Interviewer: The target is a bacterial restriction endonuclease type IV Mrr domain-containing protein, or possibly one domain of it: MNDTSLKHGKRIEENIVSSLRLAGFYLRTGGDLDHNHKIDFAIHINKQLVGVQCSLKKNAVKARAAKICALDVVPRFIYLHVGVGFFTDYKKEYGSELYRIFNWIIGKYSRHQALMLSICRRGLRVDVI

The starting design is a 72-residue minibinder: MKRIREFTADVIEESSGRALVQPLTSPDERPTEEELRILSFVAARAFGGAMSDYRIETEVDENNRIRIRLYR

The predicted pose of the binder on its target:
Amino acid sequence: MNDTSLKHGKRIEENIVSSLRLAGFYLRTGGDLDHNHKIDFAIHINKQLVGVQCSLKKNAVKARAAKICALDVVPRFIYLHVGVGFFTDYKKEYGSELYRIFNWIIGKYSRHQALMLSICRRGLRVDVI
Amino acid sequence: MKRIREFTADVIEESSGRALVQPLTSPDERPTEEELRILSFVAARAFGGAMSDYRIETEVDENNRIRIRLYR
Repeated sequence: MNDTSLKHGKRIEENIVSSLRLAGFYLRTGGDLDHNHKIDFAIHINKQLVGVQCSLKKNAVKARAAKICALDVVPRFIYLHVGVGFFTDYKKEYGSELYRIFNWIIGKYSRHQALMLSICRRGLRVDVI
Repeated sequence: MKRIREFTADVIEESSGRALVQPLTSPDERPTEEELRILSFVAARAFGGAMSDYRIETEVDENNRIRIRLYR
């Protein structure tokens, strides 16, 4: 992983967080969640705390590792794979619509604690981790 | 990992707008209004804009294929 890829990934994470905060959602970030549990941010959806880890790459091995770490401290986990171009800036609308997607997936697939959500030019995919 | 939902499409540019055509992973199941809104957001972002930047038309045909057209 090169330095440019790490910077791009961090910028995308920041734009997602900023968009959600602009839309009015409270997010838990940083600290123990980040360092020990592979959670970029956590957010309440339907009275459940949901941990989210953002990635520019779809990686089943990383997703399984992140699931194990995250489920120590949150009951639900989303590994969010975001395609190129989707969060290169931030806006209130992006936060509102991403929250709708989180709400949809958490509600529709409530029997599964950990899900991968992939959003890219080719569409949207959901996998069980 | 197990795939449990998928909306995939090739982008088709039409003469008066751009389109995202999306076959359903389960052709027996019509998409819900919430799913159509989610796909409209994905389509707008795929073309570099917010949903509010486009007039968006959605169609679901007899075979449960989804077509989303974006006009600017």

How does it sit?

Designer: Its N-terminal segment pairs with the target's strand around L124 to V128 through backbone hydrogen bonds. Its first helix lays I38, F41 and V42 on a hydrophobic patch including target F86, Y94, I101 and W104, and the following loop meets target E93. Every structure and binding effect described here is computed, not measured.

Interviewer: What happens with E35L? Binder E35 rests on target W104 and forms a salt bridge with K108.

Designer: Predicted affinity is about the same, so the starting design stays. Leucine keeps the W104 contact without the charge pair, suggesting that this salt bridge is dispensable.

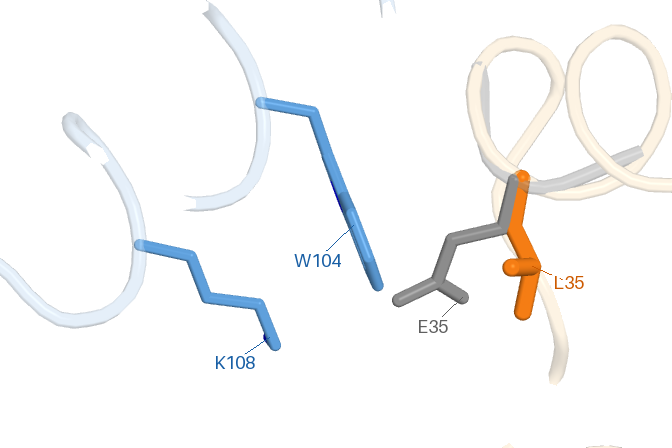
E35L beside target W104 and K108, with the old side chain gray, the new one orange and target residues blue. These views use one predicted model apiece and draw its polar contacts as dashes; the text follows the consensus of the predictions, so the two can differ.

Interviewer: And K2R/I38M/A50S? K2 pairs with target V128 through its backbone, I38 contacts I101 and W104, and A50 grazes K91, E93 and Y94.

Designer: This mutant ranks higher and becomes the running best. R2 keeps the pairing, M38 additionally reaches target L124, and S50 hydrogen-bonds to K91 and E93. The longer hydrophobic chain and new hydroxyl may both help, but neither is isolated.

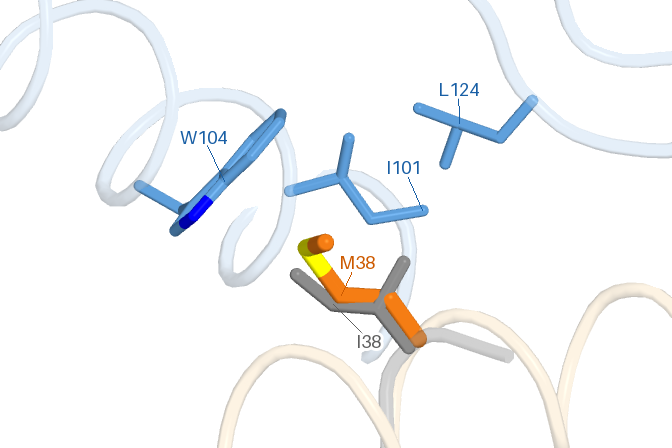
I38M among target I101, W104 and L124.

Interviewer: Binder M51 lies against target E97, and its backbone hydrogen-bonds to E93. What about M51P?

Designer: The calculation strongly disfavors it. The E93 bond disappears and E97 is only brushed. Proline has no amide hydrogen to donate and restricts the loop's shape, which probably explains the loss.

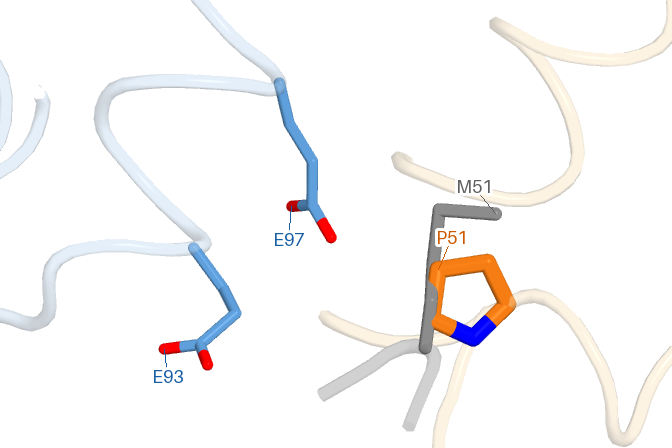
M51P beside target E93 and E97.

Interviewer: Take A9S/E35M/R45L. A9 pairs with target R122, and E35 meets W104 and K108. R45 lies against and hydrogen-bonds to F86 and Y94, with a salt bridge to D89.

Designer: Predicted affinity is lower. S9 and M35 make no lasting contact, while L45 touches target F86, F87 and Y94 without polar bonds. Losing arginine's network is one plausible cause.

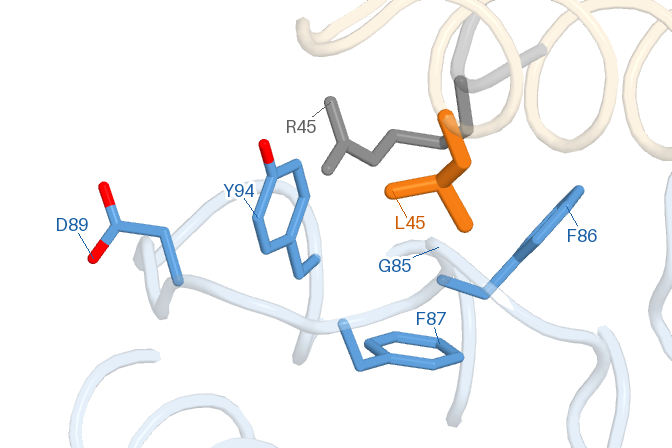
R45L with target G85, F86, F87, D89 and Y94.

Interviewer: How about I4L/F7H/M51N? I4 contacts target Y109, V126 and V128, F7 covers W104 and L124, and M51 meets E93 and E97.

Designer: It ranks far lower. L4 adds target H112 and D127, but H7 and N51 retain only backbone bonds. The polar replacements seem to sacrifice useful packing.

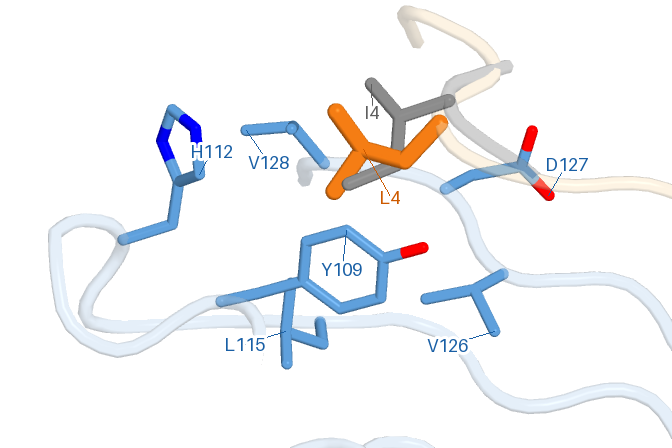
I4L with target Y109, H112, L115, V126, D127 and V128.

Interviewer: What of E29K/F41L/R45K? E29 forms a salt bridge with target K108, F41 sits on Y94 and E97, and R45 engages F86, D89 and Y94.

Designer: It is expected to be a much weaker binder. No reliable pose emerges, so contacts cannot explain why. Repulsion from target K108, a lost aromatic ring and lysine's more limited hydrogen bonding are all possibilities.

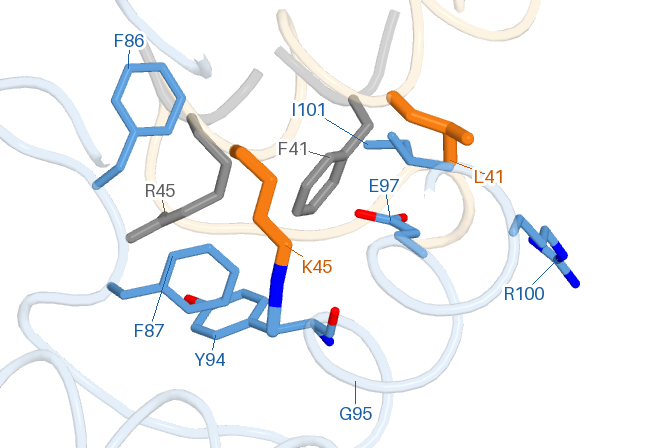
R45K and F41L with target residues including F86, Y94, E97 and I101.

Interviewer: And R2E alone, where the backbone pairs with target V128?

Designer: The calculation favors it, so the running best now carries E2, M38 and S50. The pairing persists and binder M1 regains target V128, while binder E29 loses its salt bridge. The charge reversal may matter, but the contacts offer no clear explanation.

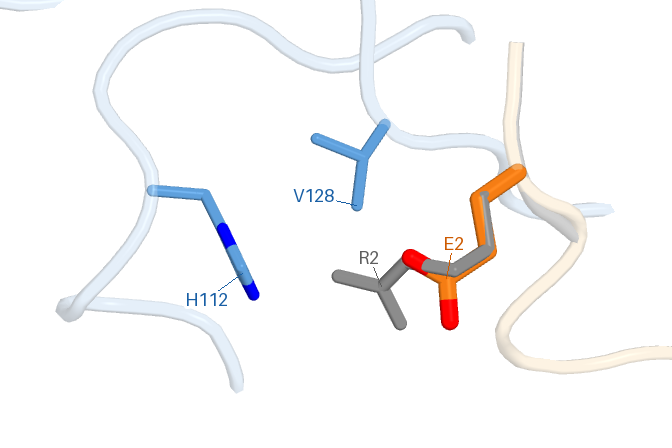
R2E beside target H112 and V128.

Interviewer: Consider R5Y/E35Q/R37Y. R5 contacts target Y109 and V126, E35 hydrogen-bonds to W104, and R37 pairs with E97 while lying against the like-charged R100.

Designer: Predicted affinity is far lower. Y5 spreads onto target W104 and L124, which binder F7 stops covering. Q35 disengages, and Y37 touches R100 and I101 without the salt bridge. Displacing F7 and losing that charge pair could both contribute.

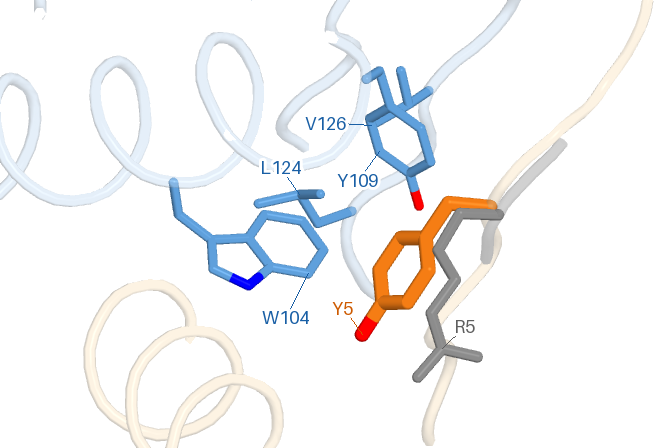
R5Y among target W104, Y109, L124 and V126.

Interviewer: What about F7A/L20T/V42F? F7 covers target W104 and L124, L20 skims R121, and V42 nestles among F86, I119 and G123.

Designer: This mutant ranks much lower and has no dependable placement. I suspect alanine leaves a gap or phenylalanine overfills valine's site, but no contacts are available to confirm either.

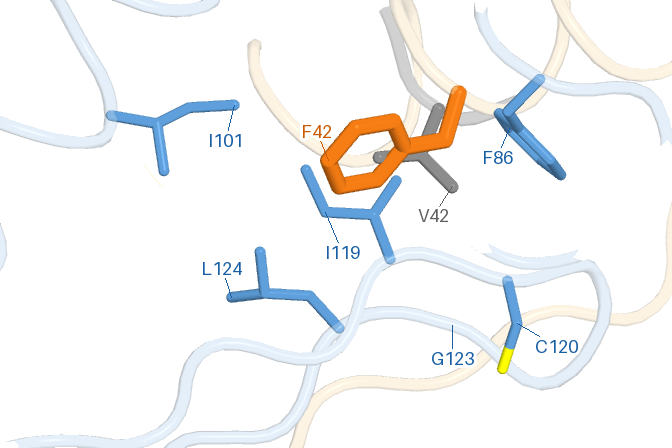
V42F with target F86, I101, I119, C120, G123 and L124.

Interviewer: And R3F/R5S/F7Y? R3 forms a salt bridge with target D127 near the positive K58 and R125. R5 lies on Y109 and V126, and F7 on W104 and L124.

Designer: It is heavily disfavored by the calculation. F3 keeps only target R125, S5 trades packing for a hydrogen bond to Y109, and Y7 retains just its backbone pairing. A hydroxyl may suit that hydrophobic site poorly, though losing D127 could also matter.

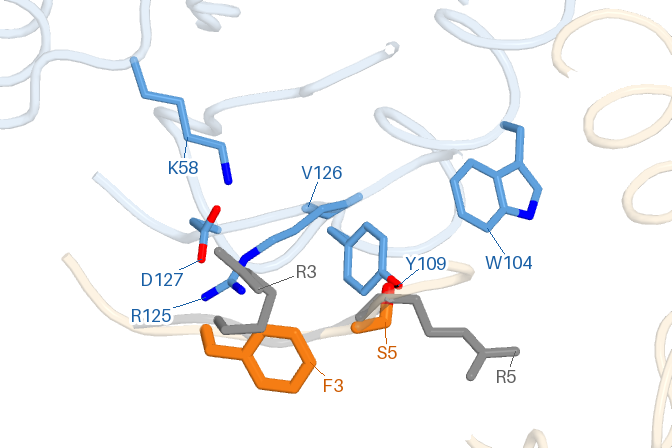
R5S and R3F with target K58, W104, Y109, R125, V126 and D127.

Interviewer: How does E2D/R3Q/R37I fare? E2 pairs with the backbone of target V128, while R3 and R37 form salt bridges with D127 and E97, respectively.

Designer: A far weaker binder is expected. D2 keeps its pairing and Q3 hydrogen-bonds to target R125, but I37 hardly reaches R100. Both salt bridges vanish, a likely part of the cost.

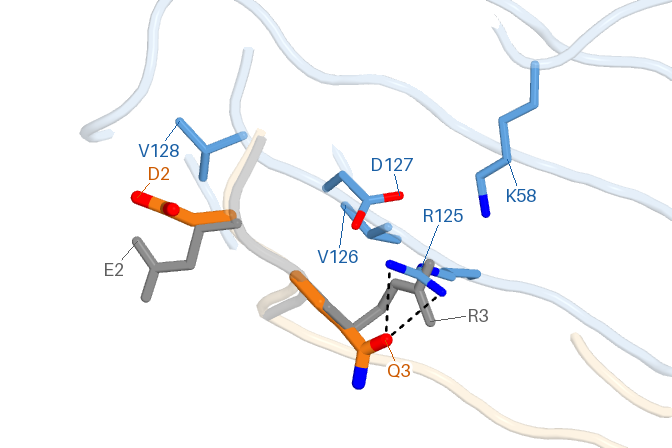
R3Q and E2D with target K58 and R125 to V128.

Interviewer: What does M51L do, at the methionine that meets target E93 and E97?

Designer: It ranks about level, so M51 stays. Leucine preserves both interactions. Alongside proline and asparagine, this suggests that the position needs a backbone amide hydrogen and a hydrophobic side chain.

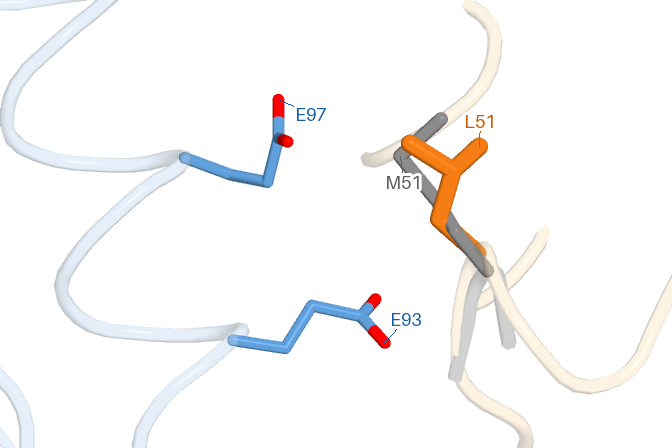
M51L beside target E93 and E97.

Interviewer: And I4L/T8P/S50G? I4 contacts target Y109, V126 and V128, T8 grazes R122, and S50 hydrogen-bonds to K91 and touches Y94.

Designer: The calculation disfavors it. L4 adds target H112, P8 makes only glancing contacts, and G50 loses the K91 bond. Proline in a strand or a looser glycine loop might be responsible, though L4 cannot be cleared.

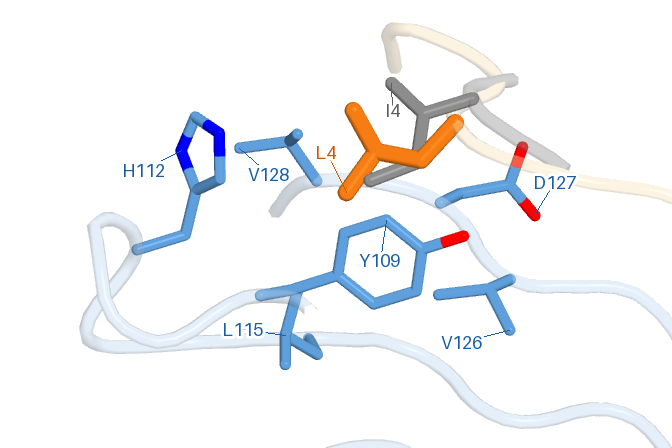
I4L near target Y109, H112, L115 and V126 to V128.

Interviewer: What about I4W/F7I/R45V? I4 and F7 pair with target V126 and L124, and R45 hydrogen-bonds to G85, F86 and Y94.

Designer: Predicted affinity is much lower. Both pairings disappear, leaving W4 against target R125 and I7 nearly detached. V45 touches F86, F87 and Y94 without hydrogen bonds. Both strand and helix anchoring appear to suffer.

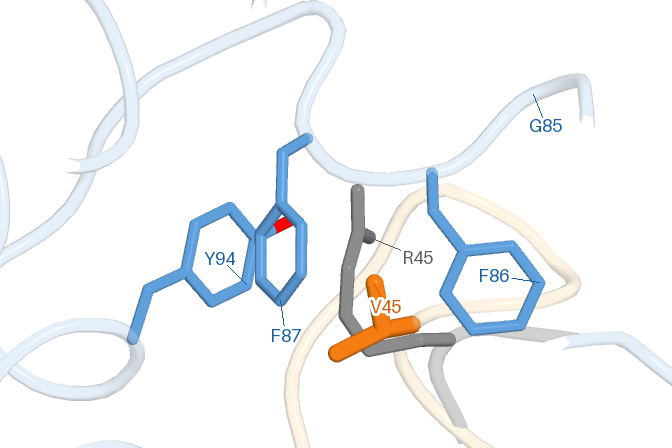
R45V with target G85, F86, F87 and Y94.

Interviewer: Binder A46 sits against target R121 and bonds to it through its backbone. What happens with A46M?

Designer: It ranks far below the running best. Methionine contacts target F86 and loses both R121 interactions. Probably a small side chain lets this part of the helix approach closely enough.

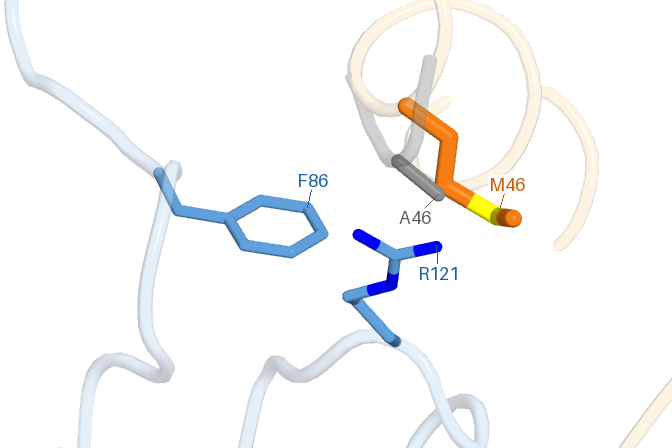
A46M beside target F86 and R121.

Interviewer: And L20H/V21T/Q22M, in the binder's second strand? L20 skims target R121, V21 has no stable contact, and Q22 brushes R121 and R122.

Designer: It is expected to be a stronger binder and becomes the running best. H20 hydrogen-bonds to target R121, M22 rests on G123, and T21 remains unengaged. The pose also shifts: binder P23 and T25 now pair with target L124, replacing the N-terminal backbone pairing. That rearrangement may underlie the gain, but no single substitution can be credited.

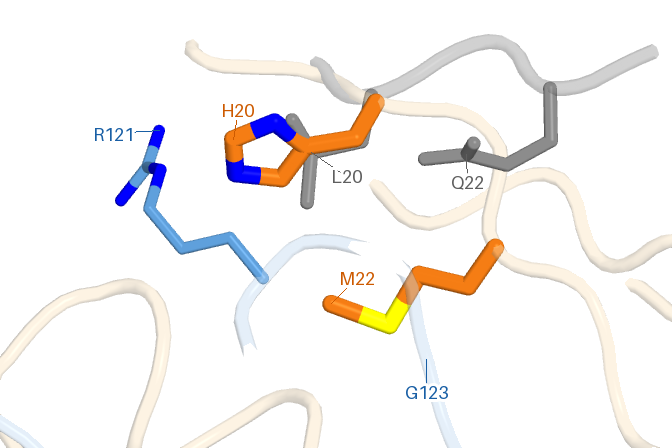
Q22M and L20H beside target R121 and G123, with the old binder laid onto the new pose.

Interviewer: Which design is best overall?

Designer: The one carrying K2E/L20H/V21T/Q22M/I38M/A50S. Its interface is confidently modelled, and its predicted affinity is far higher than the starting design's: MERIREFTADVIEESSGRAHTMPLTSPDERPTEEELRMLSFVAARAFGGSMSDYRIETEVDENNRIRIRLYR

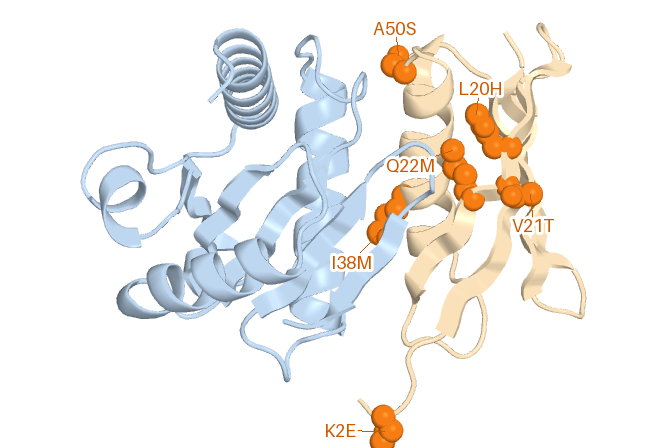
The final complex, target pale blue and binder pale orange, with changed side chains as orange spheres.

Interviewer: So what does this target want from a binder?

Designer: The predictions favor a backbone partner for the target strand around L124, and a hydrophobic helix face, here M38, F41 and V42, over target F86, Y94, I101 and W104. They favor keeping binder A46 small, R45 bonded around target F86 and Y94, and R37 paired with target E97. In the binder's loop, S50 and S52 supply hydrogen bonds near target E93, and position 51 takes methionine or leucine. Binder H20 offers target R121 a polar partner. In the earlier pose, glutamate outranks arginine at position 2, and position 35 tolerates leucine.

The clearest things to avoid are proline at 51 and methionine's bulk at 46. Every mutant replacing binder R3, I4, F7, R37 or R45 also ranks lower, but always with other substitutions, so individual blame is uncertain. The N-terminal preferences may not carry over once the second strand takes up the pairing.